# Side-chain changes in a minibinder against GrlR

The target is the negative regulator GrlR from Pseudomonas; the sequence used here may represent a single domain.

Target sequence: MKDGLYAVNFKSSSQDFGSGVLSVKNGSVNGGDHGYFYQGQIVKNESKLSGTIQIKQWNRSVPSVFGPIPQFDLPLAGQFEGDNFELQGSIAGQTIKIVGRYLAELV

Starting minibinder, 68 residues: SVFNESKEEVKARMREAMREAGYSEEEVEETLRNVQAVDWNDPQQRFKAIMALLVYLQMVIDKRRAQQ

Backbone model:
Amino acid sequence: MKDGLYAVNFKSSSQDFGSGVLSVKNGSVNGGDHGYFYQGQIVKNESKLSGTIQIKQWNRSVPSVFGPIPQFDLPLAGQFEGDNFELQGSIAGQTIKIVGRYLAELV
Amino acid sequence: SVFNESKEEVKARMREAMREAGYSEEEVEETLRNVQAVDWNDPQQRFKAIMALLVYLQMVIDKRRAQQ
């Protein structure tokens, strides 16, 4: 996975849930959206990625719905097209699509 | 699909999943109060609540496998 800044979009099969921004450096992921920030690790092995993500509220006008959860694992699989990606994750038998668009090199 | 469930459906499923995963009633009720405050017409807020439910459901799946 190329180091850089990415715009990411979260989808199900039927809905678009909006976007966030991520930085990726040597497998370390840091990013956020309007209400939450996230930190984690992504491991690439051939075509598979896996991650551990910690999600926390930063915006007190947005309810904190994760309660006592400190972090969770999200296995990913997908395709790259140039510097962009389309990944699919599974959790509790449900599928999440994560679409990434490369924005810029890190400073 | 879980992504089409109402706030009340998500709350009910989250309560049961958190209890089976071993969280205290205090933790459960605090979390559900926060979910009640979600604007269910906001896709980003709704997505976070549904993702939280899925994390708790995965914990239940993992706990059940560990007991086999």

The site on GrlR combines strand residues, including F10, F17, Y36, F72, I91 and I96, with several loops, one of them running from P63 to I69. The starting binder lays its third helix across this surface, while its second helix meets that loop and its N-terminus lies near target Q15.

All structures and outcomes here are computed, with each change judged from a predicted interface rather than measured. Each round is compared with the parent, the best design up to that point.

## Round 1: V55L

V55L is predicted to be tolerated, with no clear gain. In the binder's third helix, valine packs against target I69, F72 and I91. Leucine keeps these partners and reaches F66, but binder F3 loses target I96 and binder L54 loses target A92. The pocket appears to accept either aliphatic side chain. The parent keeps valine.

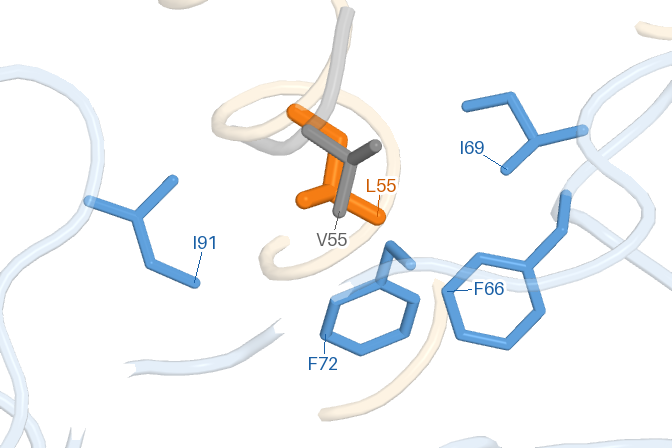
V55L beside target F66, I69, F72 and I91, with the old side chain in gray, the new one in orange and target residues in blue. In every panel, a dashed line is a polar contact in that particular model; the discussion ignores those that don't recur across predictions.

## Round 2: T31Y and N34R

Together, T31Y and N34R come out far behind in the prediction. Both lie in the binder's second helix. Tyrosine rests on target G67 as threonine did, but arginine only grazes target S64 and G67, giving up asparagine's hydrogen bond to the S64 backbone. Binder F3 and N4 also lose their hydrogen bonds to target Q15. Blame cannot be divided between the changes, and neither is kept.

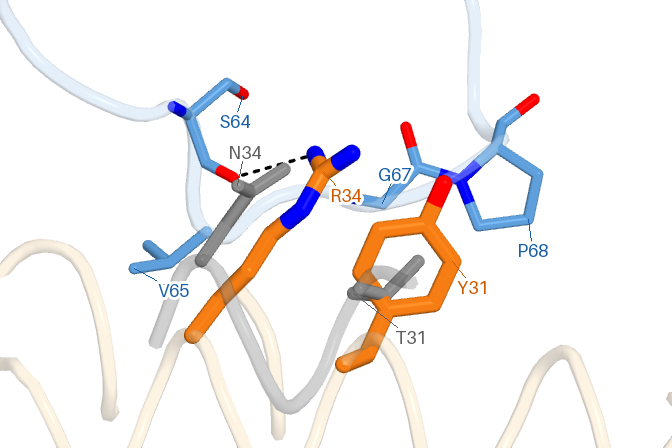
T31Y and N34R with target S64, V65, G67 and P68.

## Round 3: V2A and F47N

The pair V2A and F47N is predicted to diminish binding sharply. Near the binder's N-terminus, alanine loses valine's contact with target Q94. In the third helix, F47 had packed against target F10, F17 and I96; asparagine instead touches Q15 and F17 and hydrogen-bonds to the D16 backbone. Binder F3 loses its packing too. A small amide is probably a poor substitute for a ring in this hydrophobic cluster, though V2A may contribute. Both changes are dropped.

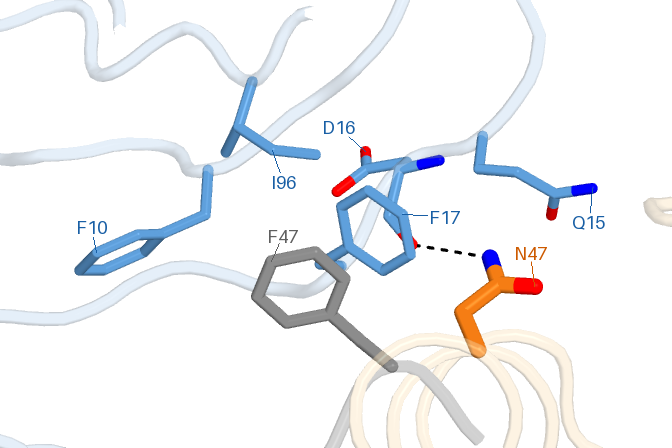
F47N with target F10, Q15, D16, F17 and I96.

## Round 4: F47H

F47H alone is predicted to be severely damaging. The variant cannot be placed on the target with confidence, so no new contacts can be described. Histidine is aromatic, but smaller and more polar than phenylalanine. Together with the asparagine result, this suggests that target F10, F17 and I96 need a large nonpolar partner. F47 stays.

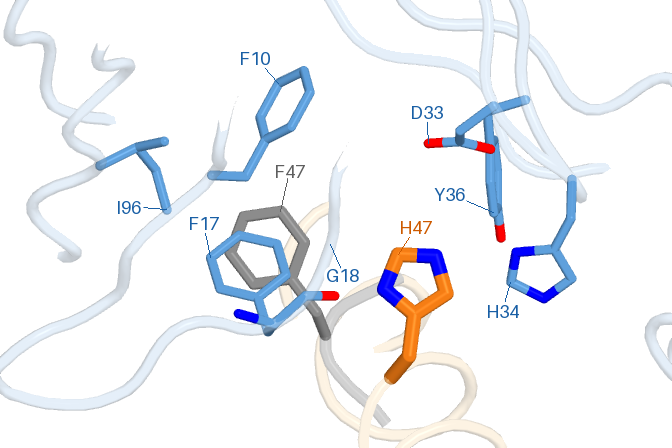
F47H with target residues including F10, F17, Y36 and I96.

## Round 5: V35L and Q45I

V35L with Q45I comes out level with the parent in the prediction. Binder position 35, in the second helix, still packs on target V65, and position 45, in the third, still packs on target V62. Binder Q44 gains a backbone hydrogen bond with target F17, while binder L54 and V55 lose some packing. The added hydrophobicity finds no new partners, and the parent stands.

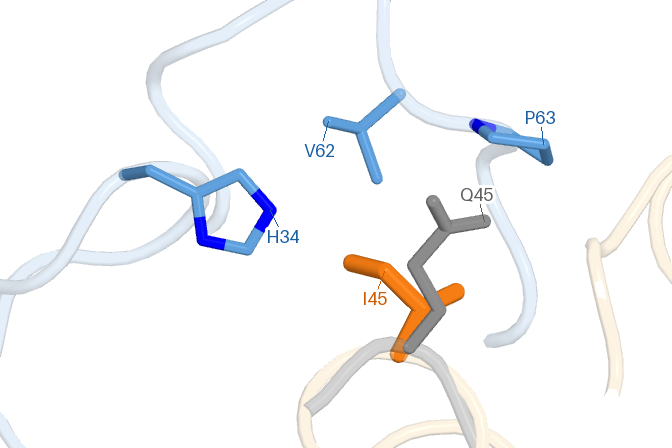
Q45I with target H34, V62 and P63.

## Round 6: A52M

The prediction puts A52M behind the parent. In the binder's third helix, alanine fits against target V65 and F66. Methionine keeps both and extends to I69, but binder V55 loses that same residue. The longer side chain may simply displace a neighbour in an already filled space. Alanine is retained.

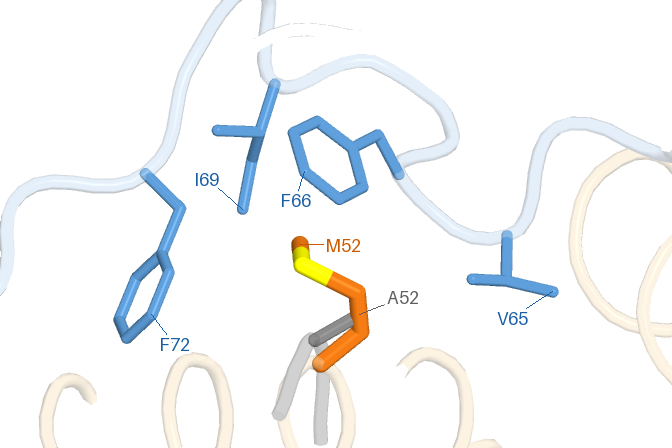
A52M with target V65, F66, I69 and F72.

## Round 7: E5L and N34R

E5L combined with N34R is predicted to be strongly damaging. Leucine, in the binder's N-terminal loop, brushes target Q94, where glutamate had no steady partner. Arginine loses the hold on target S64 entirely. The binder shifts, its N-terminus making hydrogen bonds with target K11 and T95 and giving up those with Q15. The new bonds apparently do not compensate, and the pair is discarded.

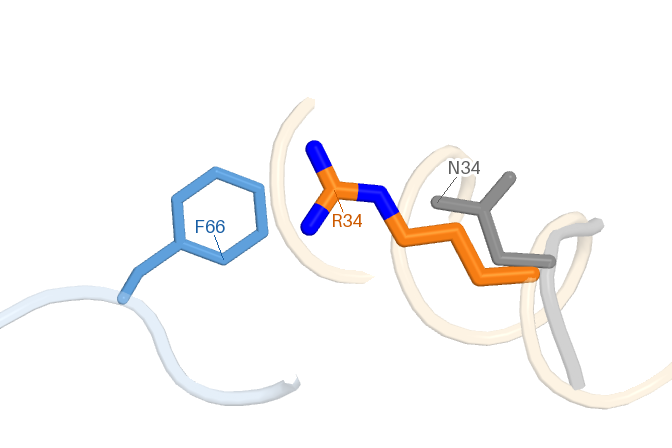
N34R near target F66, with the old binder laid onto the new pose.

## Round 8: N34R and Y56L

With N34R and Y56L, predicted binding is greatly diminished. Arginine keeps the hydrogen bond to the target S64 backbone but not the packing. In the binder's third helix, leucine still meets target I69, yet has no hydroxyl to continue tyrosine's bond to the target F66 backbone. Binder M18 and V38 lose target P68 and P63, respectively. A looser fit along this loop may be responsible. Neither change is carried forward.

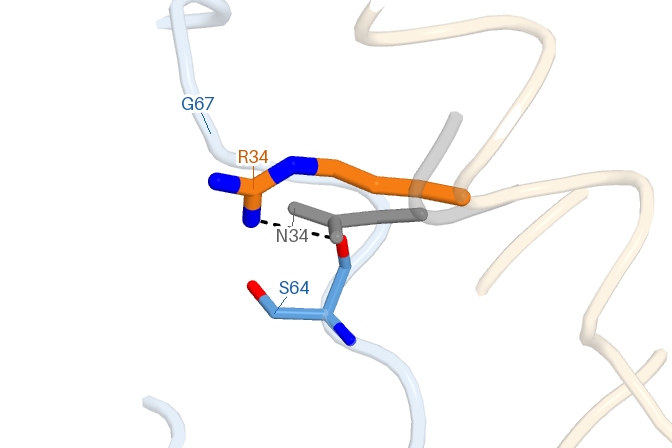
N34R with target S64 and G67.

## Round 9: N34R and A49H

N34R and A49H leave the design far behind in the prediction. Arginine makes only glancing contact with target S64 and G67, without the hydrogen bond. Histidine, in the binder's third helix, packs on target V65 as alanine did, so its bulk brings no new partner. The N-terminal hydrogen bonds to target Q15 disappear. Either change could contribute, and the parent is unchanged.

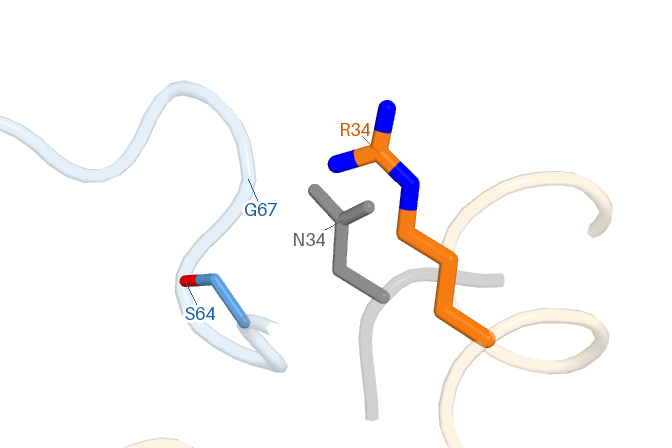
N34R beside target S64 and G67.

## Round 10: F3K

F3K is predicted to diminish binding. From the binder's N-terminal loop, phenylalanine packs on target S12, F17 and I96, and its backbone hydrogen-bonds to Q15. Lysine makes no lasting contact, and binder V2 and R46 lose target Q94 and Q15, respectively. The ring probably anchors the loop to the hydrophobic patch shared with binder F47, a role ill suited to a flexible, charged side chain. F3 remains.

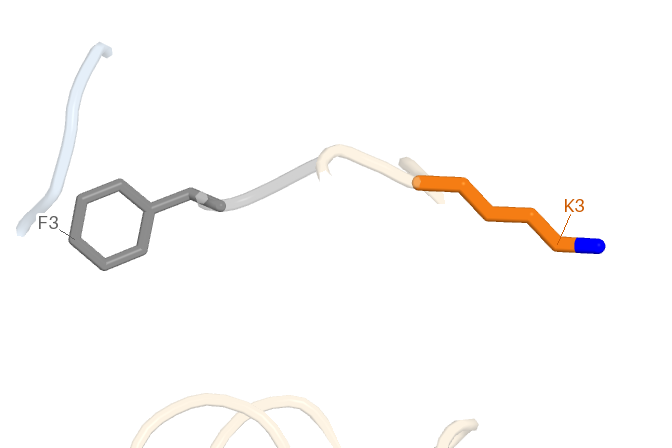
F3K, with the old binder laid onto the new pose and no target residue near enough to be drawn.

## Round 11: N34R

On its own, N34R is predicted to be damaging. Arginine preserves the bond to the target S64 backbone and packs on target P63 instead of S64, while binder A37 and V38 lose P63. Across its appearances arginine finds no consistent placement, suggesting that compact asparagine fits this loop better. The steeper losses in the earlier pairs imply that the accompanying changes added a cost. N34 is kept.

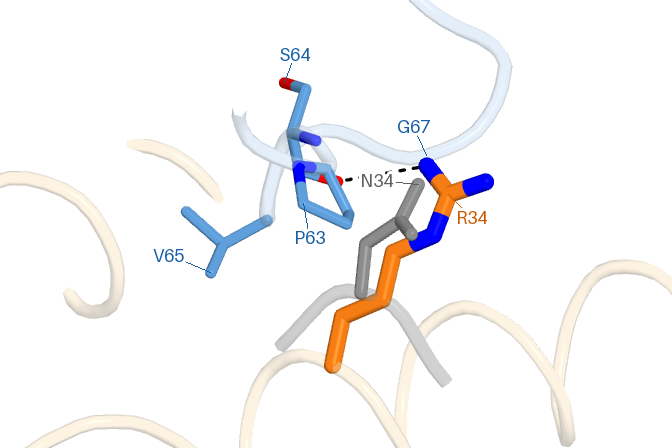
N34R with target P63, S64, V65 and G67.

## Round 12: A49N

A49N is predicted to be highly damaging. Like alanine, asparagine at this third-helix position packs on target V65, and the other contacts hold, so they do not explain the loss. One possibility, also consistent with A49H, is that a larger, polar group is costly to bury against valine. The parent keeps A49.

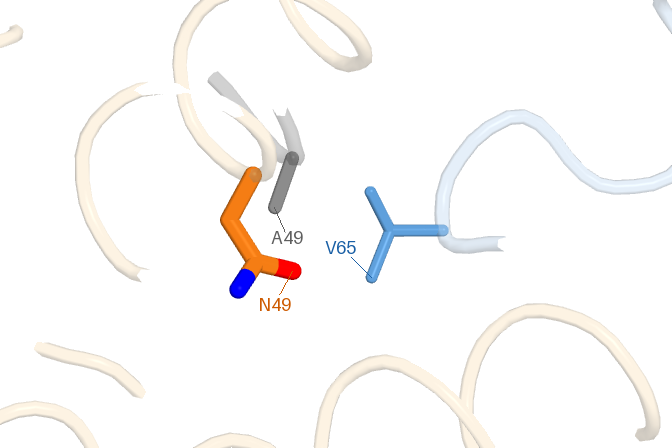
A49N against target V65.

## Round 13: T31M and K48L

T31M and K48L come out behind in the prediction. Methionine moves the contact at binder position 31 from target G67 to V65 and F66, and binder V35 loses V65. In the third helix, K48 had formed a salt bridge with target D33 and packed on target Y36 and F66; leucine retains only Y36. Binder Q44 picks up a hydrogen bond to D33. Leucine's shorter reach and lack of a polar tip may matter, but its effect is not isolated. Both changes are set aside.

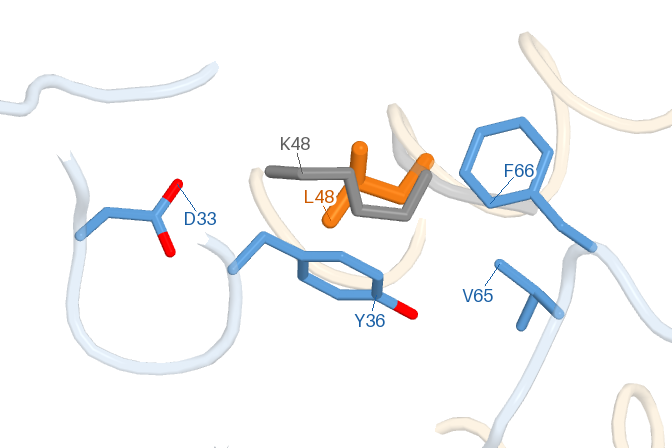
K48L with target D33, Y36, V65 and F66.

## Round 14: Y56T

Y56T is predicted to boost binding. Threonine gives up tyrosine's hydrogen bond to the target F66 backbone and scarcely reaches target I69. Binder M59 gains target P70, while binder M18 and L54 lose target P68 and A92, respectively. These contacts offer no clear reason for the gain, although they show that the hydrogen bond is dispensable in this setting. The T56 variant becomes the parent.

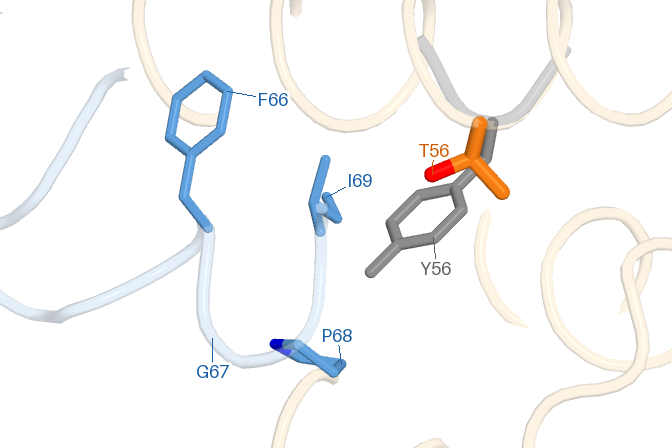
Y56T with target F66, G67, P68 and I69.

## Round 15: K48Y

K48Y is predicted to be advantageous. Tyrosine replaces the salt bridge to target D33 with a hydrogen bond and packs against target D33, Y36 and F66. Binder M18 regains target P68, although binder Q45 and V55 lose some packing. A ring with a hydroxyl plausibly suits a site where aromatic residues adjoin a carboxylate: lysine offers no ring, and leucine neither feature. The new parent carries Y48 and T56.

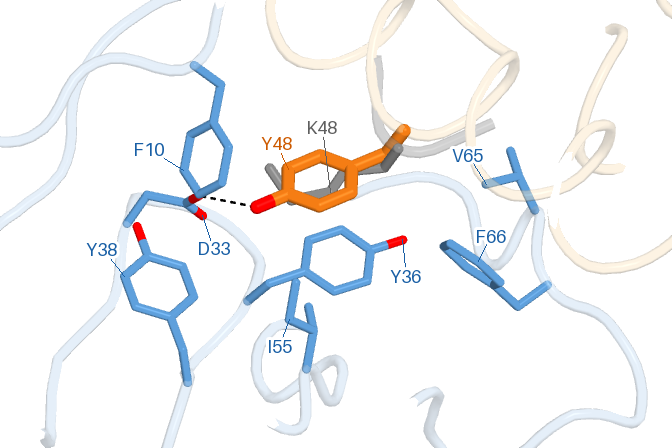
K48Y with target residues including D33, Y36, Y38 and F66.

## Round 16: A37S

A37S is predicted to be tolerated, leaving the design about level. Alanine, at the end of the binder's second helix, packs on target P63, whereas serine touches it only lightly. Proline's ring offers the hydroxyl no hydrogen-bonding partner, and the weaker contact seems to cost little. Alanine stays.

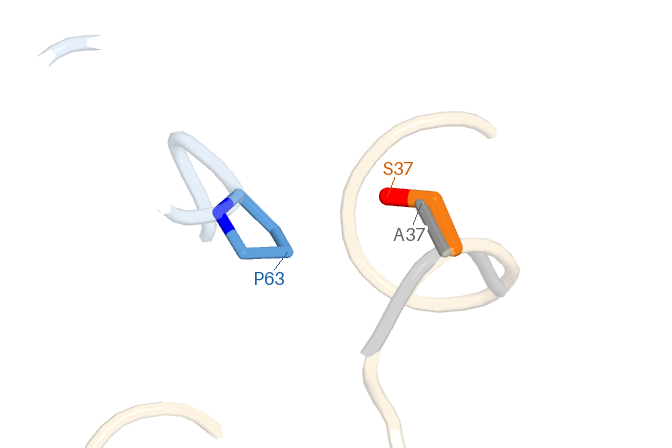
A37S beside target P63.

## Round 17: V38A and T56Y

V38A and T56Y together come out ahead in the prediction. In the loop after the binder's second helix, alanine maintains valine's contact with target P63. The restored tyrosine again hydrogen-bonds to the target F66 backbone and packs on F66 and I69. Binder A49 gains target V65, while binder Q44 loses hydrogen bonds to target F17 and D33. Neither change can take sole credit. Since removing Y56 helped earlier, its value may depend on positions 38 and 48, or V38A may supply the gain. Both changes are kept.

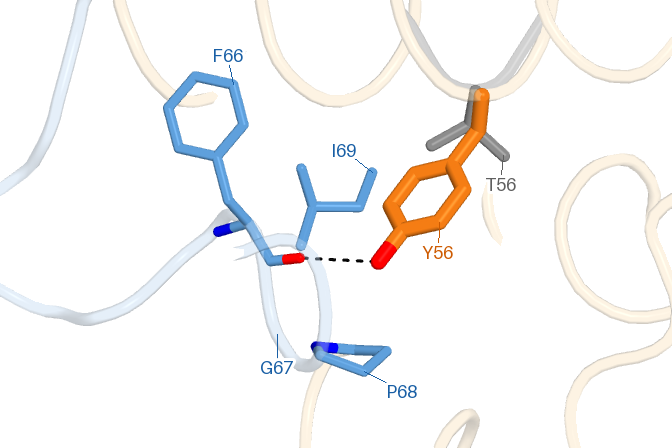
T56Y with target F66, G67, P68 and I69.

## The final design

The design from round 17 is the best overall, far ahead of the start in the prediction and with a confidently modelled interface. With position 56 back to tyrosine, its only net changes are V38A and K48Y.

Final sequence: SVFNESKEEVKARMREAMREAGYSEEEVEETLRNVQAADWNDPQQRFYAIMALLVYLQMVIDKRRAQQ

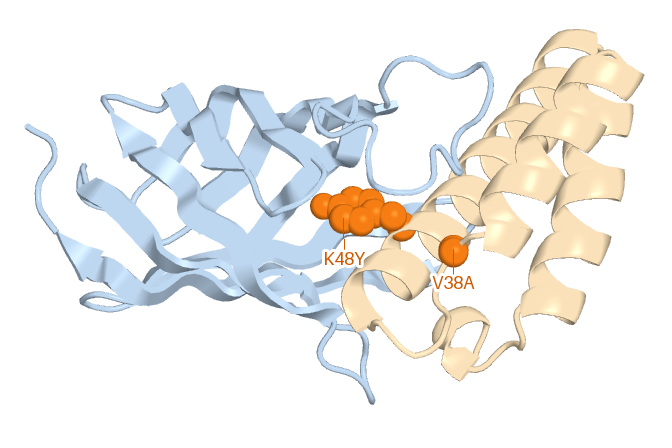
The final complex, with the target in pale blue, the binder in pale orange and the side chains that differ from the start as orange spheres.

## What GrlR wants from a binder

The predictions favor large nonpolar rings at binder positions 3 and 47, against the target patch around F17 and I96. At binder position 48 they favor tyrosine, which can pack on target Y36 and F66 while hydrogen-bonding to D33. Binder position 55 accepts valine or leucine near target F72.

Along the target's P63 to I69 loop, they mostly favor compact binder residues: asparagine at 34 for the S64 backbone, and alanine at 49 and 52 against V65. Alanine at binder position 38 and tyrosine at 56 are favored as a pair in the presence of Y48.

The changes to avoid, as predicted, are polar or charged replacements for binder F3 and F47, arginine at 34, a larger polar residue at 49 and methionine at 52.